# Covering the sheet of an NHL repeat protein

The surface this minibinder covers is a patch of beta strands and short loops on a Clostridium NHL repeat protein, where aromatic and aliphatic side chains mingle with charged ones. The binder pairs its first strand with a target strand and lays two helices alongside.

Target sequence: MGKYDSIYSIAYDKDFLWCVYPVSNMIKKFSLNNFGEEISIGERINGIFNYPVSAIVYDNKLYVCDMGNYRICTVDLAINEVKEYLKFNEPTWKYFKINGKEIVRLQSGIYILE

Starting binder: SMKQVSVETVEDALIRAIKRLERRLREAGLGEEEVRRRLDRYKASNGSLVVDAIEEAIFAGDAERARRLFERYGAYLAPEDAEALREELARL

All structures and binding changes here are computed from predicted interfaces, not measured. Every swap is in the binder, and each round is built on and compared with the best design so far.

## 1. K3P, L14F and R41F

Problem: Binder Lys3 shares a backbone hydrogen bond with target Ile112, while binder Leu14 and Arg41 rest against target Ile98 and Tyr12, respectively. Is this binder improved by K3P, L14F and R41F?

Solution: It appears not; predicted binding worsens greatly. Pro3 keeps a backbone bond and Phe41 adds target Leu17, but Phe14 only grazes target Ile98, and binder Met2 loses target Leu106. Proline, lacking an amide hydrogen, may strain the strand.

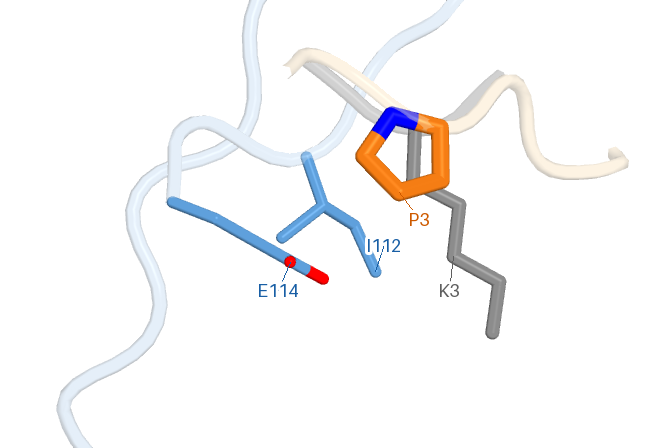
K3P beside target Ile112 and Glu114, with the old side chain gray, the new one orange and target residues blue. The close-ups each come from a single predicted structure, whose polar contacts are dashed; only those that persist from model to model count as bonds in the text.

## 2. K3G and R20Q

Problem: Binder Lys3 pairs with target Ile112, and binder Arg20 hydrogen-bonds to target Asn99. Is binding impaired by K3G and R20Q?

Solution: Yes, severely, in the prediction, and the binder cannot be placed reliably. Flexible glycine may loosen the strand, and the shorter glutamine may miss its partner.

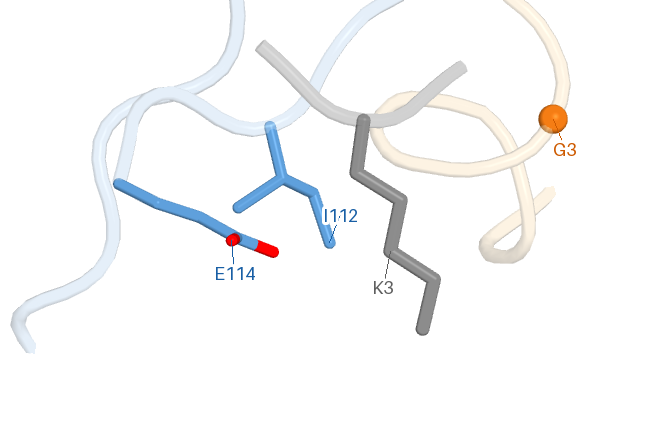
K3G, laid onto the earlier pose, near target Ile112 and Glu114.

## 3. M2E and G47E

Problem: Binder Met2 nestles among target Phe88, Leu106, Tyr111 and Leu113; binder Gly47 skims target Lys94 and Phe96. What do M2E and G47E do to affinity?

Solution: They are predicted to reduce it sharply, leaving no dependable pose. Burying a charge in that hydrophobic pocket is plausibly costly, though Glu47 may share the blame.

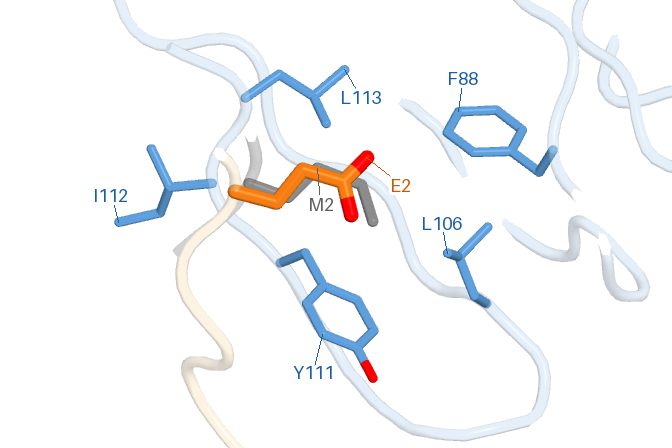
M2E among target Phe88, Leu106, Tyr111 and Leu113.

## 4. Q4F, V10Y and S48Q

Problem: Binder Gln4 lies against target Tyr111, binder Val10 meets target Ile103, and binder Ser48 brushes target Lys94. What affinity change is expected from Q4F, V10Y and S48Q?

Solution: A large predicted decrease, with the binder's placement uncertain. All three side chains grow, so crowding is a possible cause.

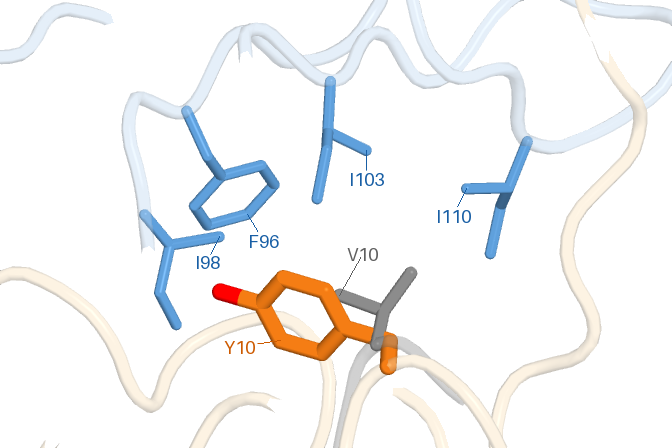
V10Y near target Phe96, Ile98, Ile103 and Ile110.

## 5. V5I and R41K

Problem: Binder Val5 bonds to the backbone of target Ile110 and touches target Ile110, Tyr111 and Ile112; binder Arg41 leans on target Tyr12. How would V5I and R41K affect target engagement?

Solution: Probably no real change, by the prediction. Ile5 keeps those contacts and adds target Ile103, while Lys41 still meets target Tyr12. Both swaps preserve the original chemistry, which likely explains the tolerance. Neither is kept.

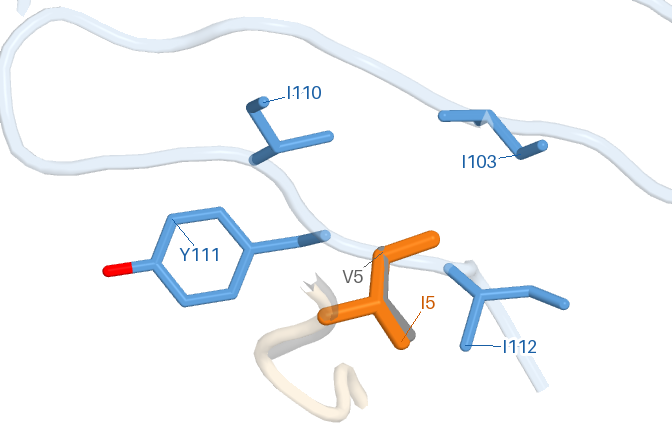
V5I beside target Ile103, Ile110, Tyr111 and Ile112.

## 6. S48I and D52A

Problem: Binder Ser48 brushes target Lys94, and binder Asp52 has no consistent partner. Is this binder improved by S48I and D52A?

Solution: It appears not; modelled binding falls steeply. Ile48 presses against target Lys94, and Ala52 grazes target Arg105. Removing a hydroxyl and a negative charge near two positive side chains may outweigh the added contact.

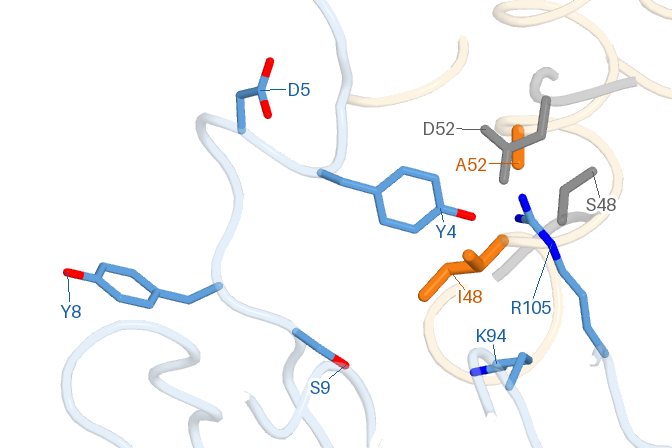
S48I and D52A near target Tyr8, Lys94 and Arg105.

## 7. S6T and A44L

Problem: Binder Ser6 lightly touches target Ile110, as binder Ala44 does target Ile10 and Tyr12. Is binding impaired by S6T and A44L?

Solution: Yes, it is predicted to weaken. Thr6 loses its faint contact, and Leu44 gains nothing for its bulk. These small differences do not explain the decline well.

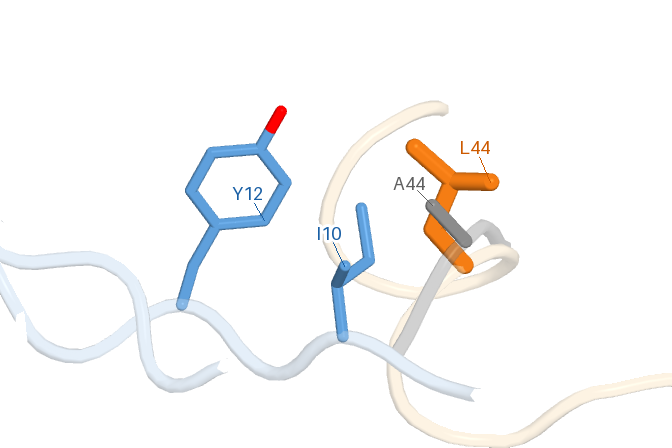
A44L beside target Ile10 and Tyr12.

## 8. Q4V and R41K

Problem: Binder Gln4 covers target Tyr111, and binder Arg41 meets target Tyr12. Please excuse the basic question, but what do Q4V and R41K do to affinity?

Solution: They reduce predicted affinity greatly, and no trustworthy pose emerges. R41K was tolerated in round 5, so suspicion falls on Val4, perhaps too short or too nonpolar for this spot.

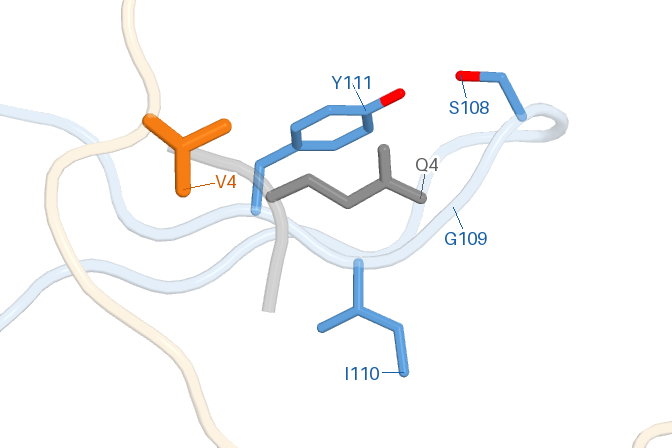
Q4V, laid onto the earlier pose, near target Ser108 and Tyr111.

## 9. Q4L, L49V and D52F

Problem: Binder Gln4 touches target Tyr111, binder Leu49 spans target Lys94, Phe96, Arg105 and Ile110, and binder Asp52 lacks a steady partner. What affinity change is expected from Q4L, L49V and D52F?

Solution: A large computed decrease. Leu4 adds target Gly109, and Phe52 reaches target Tyr8 and all of Leu49's former partners, but Val49 retains only target Phe96. The ring apparently cannot stand in for leucine, though Leu4 may also hurt.

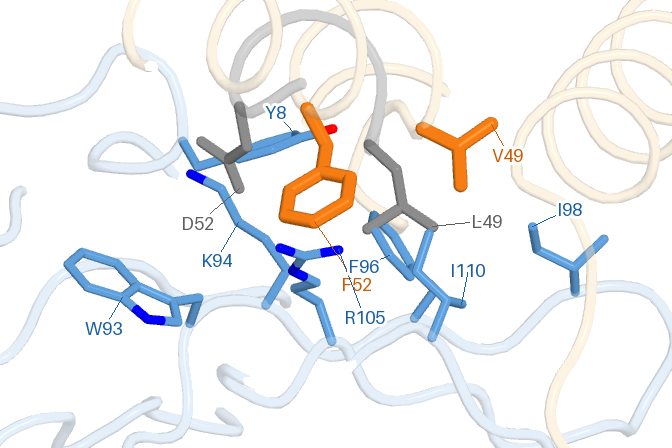
L49V and D52F, with the old binder laid onto the new pose, near target Tyr8, Lys94, Phe96, Arg105 and Ile110.

## 10. L14S and N46D

Problem: Binder Leu14 sits against target Ile98, and binder Asn46 skims target Phe96. What follows for target engagement from L14S and N46D?

Solution: Much weaker engagement is predicted. The binder shifts, leaving Ser14 faintly touching target Ser9 and Ile10, and Asp46 target Tyr8 and Lys94. A small polar residue and an acid probably suit the original hydrophobic patch poorly.

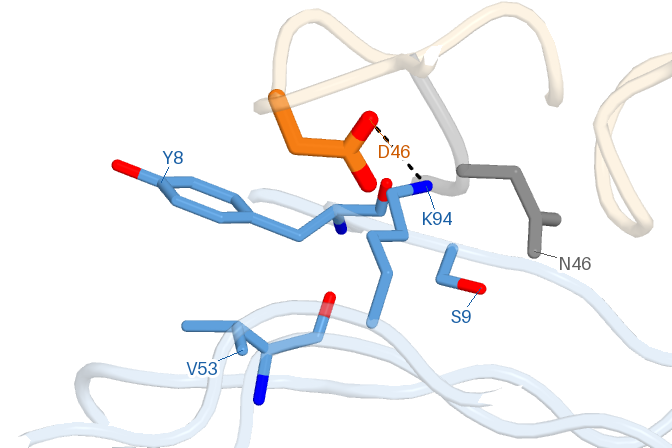
N46D, with the old binder laid onto the new pose, near target Tyr8 and Lys94.

## 11. Q4L and E56W

Problem: Binder Gln4 rests against target Tyr111, and binder Glu56 forms a salt bridge with target Arg105. Is this binder improved by Q4L and E56W?

Solution: It appears not; predicted binding worsens greatly, and the pose is unresolved. Tryptophan cannot form the salt bridge, and position 4 again loses its polar tip; either could matter.

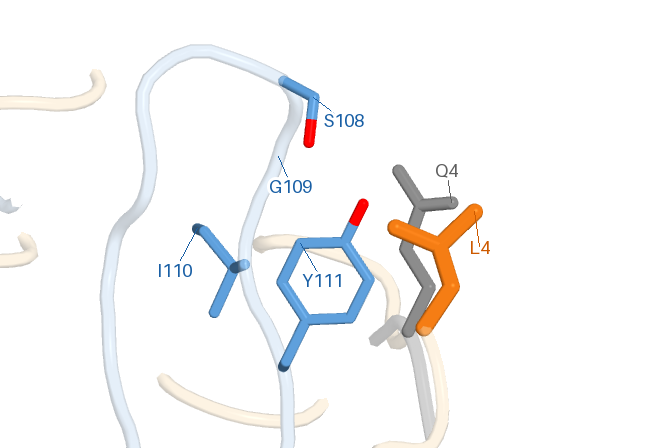
Q4L near target Ser108, Gly109 and Tyr111.

## 12. K3N, L49T and D52Y

Problem: Binder Lys3 pairs with target Ile112, binder Leu49 contacts target Lys94, Phe96, Arg105 and Ile110, and binder Asp52 has no regular contact. Is binding impaired by K3N, L49T and D52Y?

Solution: Yes, modelled binding declines. Asn3 adds a hydrogen bond to target Glu114 and Tyr52 meets target Arg105, but Thr49 keeps only target Phe96 and Ile110. As in round 9, shortening residue 49 or losing the acid at 52 may be responsible.

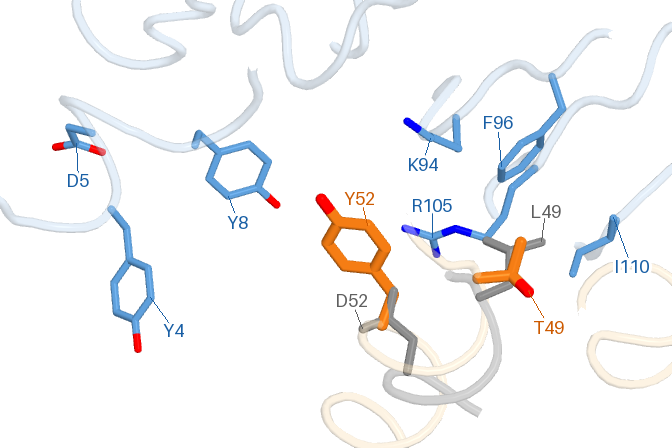
L49T and D52Y near target Lys94, Phe96, Arg105 and Ile110.

## 13. K3R, Q4R and N46H

Problem: Binder Lys3 pairs with target Ile112, binder Gln4 covers target Tyr111, and binder Asn46 skims target Phe96. What do K3R, Q4R and N46H do to affinity?

Solution: They raise predicted affinity, and all three are carried forward. Arg3 adds a salt bridge to target Glu114. Arg4 still covers target Tyr111 and hydrogen-bonds to the backbone of target Ser108. His46 fits against target Ile56 and Phe96 and hydrogen-bonds to target Tyr58. Each offers both surface and a polar partner, a likely reason for the gain, though their shares are unknown.

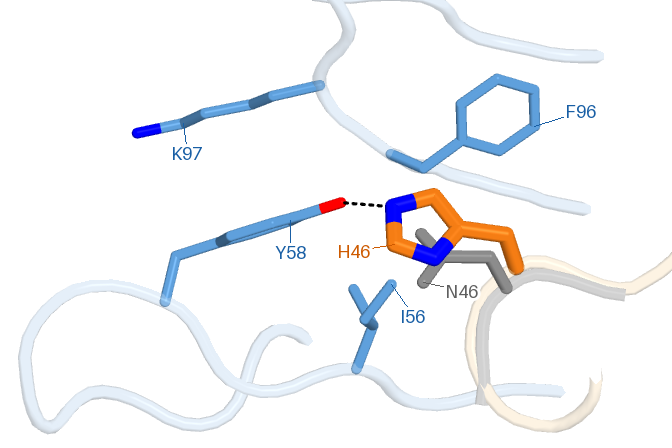
N46H beside target Ile56, Tyr58 and Phe96.

## 14. S45T, G47D and E56Q

Problem: Binder Ser45 now touches target Ile56, binder Gly47 grazes target Lys94, and binder Glu56 bridges to target Arg105. What affinity change is expected from S45T, G47D and E56Q?

Solution: A large predicted decrease. The binder shifts: Thr45 moves to target Phe96, Asp47 finds no steady partner, and Gln56 only brushes target Arg105. Binder Arg41 trades target Tyr12 for target residues 56 to 58, and binder Val5 and His46 lose contacts. The missing salt bridge or a side chain at 47 may unseat the helix.

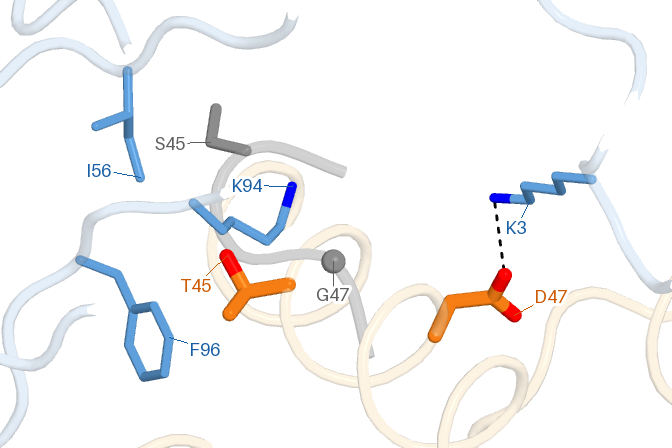
S45T and G47D, with the old binder laid onto the new pose, near target Ile56, Lys94 and Phe96.

## 15. E11G and R16K

Problem: Neither Glu11 nor Arg16, in the binder's first helix, steadily touches the target. How would E11G and R16K affect engagement?

Solution: Stronger engagement is predicted, and both are kept. Gly11 makes no steady contact, but Lys16 and binder Ala17 now meet target Asn99, and binder Ser1 gains a hydrogen bond to target Glu114. Binder His46 trades target Phe96 for Ile98, which binder Leu14 releases. The helix may settle more favorably, but the contacts give no clear cause.

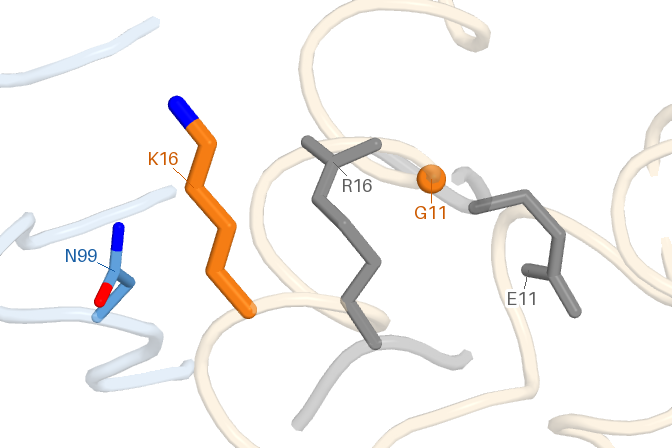
R16K and E11G, shown with target Asn99.

## 16. R4Q and S45Y

Problem: Binder Arg4 engages target Ser108 and Tyr111, while binder Ser45 now only skims target Ile56 and Phe96. Is this binder improved by R4Q and S45Y?

Solution: It appears not; predicted binding stays about level. Tyr45 lies against target Ala55, Ile56, Lys94 and Phe96, with hydrogen bonds to target Lys94 and Tyr95. Gln4 loses the bond to target Ser108, and other contacts reshuffle. Gains and losses may cancel, and neither swap is kept.

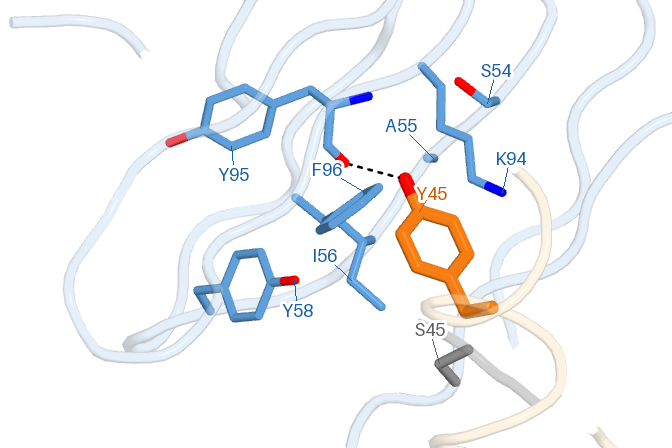
S45Y among target Ala55, Ile56, Lys94, Tyr95 and Phe96.

## 17. R4P, V7R and A13R

Problem: Binder Arg4 engages target Ser108 and Tyr111, binder Val7 brushes target Ile110, and binder Ala13 grazes target Ile98 and Asn99. Is binding impaired by R4P, V7R and A13R?

Solution: Yes, heavily, in the model, which finds no convincing placement. Proline may distort the strand, and two long charged side chains may crowd a largely hydrophobic surface.

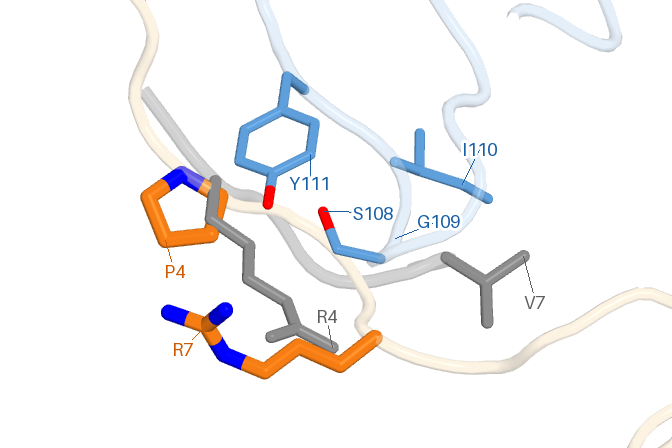
R4P and V7R near target Ser108, Ile110 and Tyr111.

## What this target wants

The best design comes from round 15 and carries K3R, Q4R, E11G, R16K and N46H. It is predicted to bind far better than the start, with a confidently modelled interface.

Final binder: SMRRVSVETVGDALIKAIKRLERRLREAGLGEEEVRRRLDRYKASHGSLVVDAIEEAIFAGDAERARRLFERYGAYLAPEDAEALREELARL

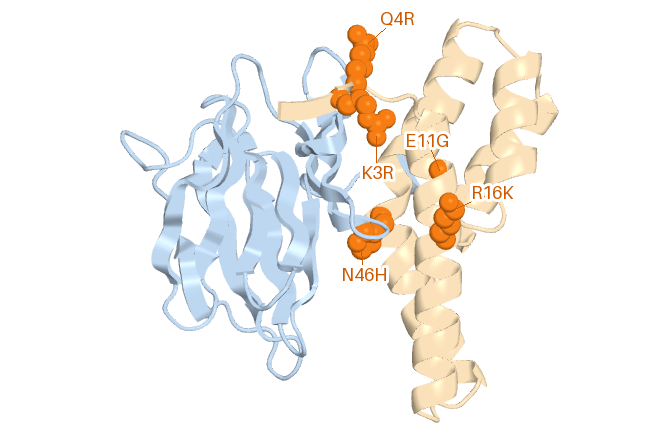
The final complex, target pale blue and binder pale orange, with side chains that differ from the start as orange spheres.

The predictions favor a binder strand whose residues 1, 3 and 5 pair with the backbone of target Glu114, Ile112 and Ile110. They favor hydrophobic Met2 in the pocket by target Phe88, Arg3 facing target Glu114, a long polar side chain at 4 over target Tyr111, and valine or isoleucine at 5.

On the helices, the favored design sets Val10 against target Ile103, Lys16 and Ala17 by target Asn99, and Arg41 on target Tyr12. Binder His46 hydrogen-bonds to target Tyr58, and binder Leu49 covers target Phe96, Arg105 and Ile110. Binder Ser48 and Asp52 end up holding target Lys94 through a hydrogen bond and a salt bridge.

Since swaps always came in groups, the cautions are inferences. The predictions disfavor proline or glycine in the strand, acids at binder positions 2, 46 or 47, nonpolar residues at 4, shorter side chains at 49, and removing the negative charge at 52 or 56.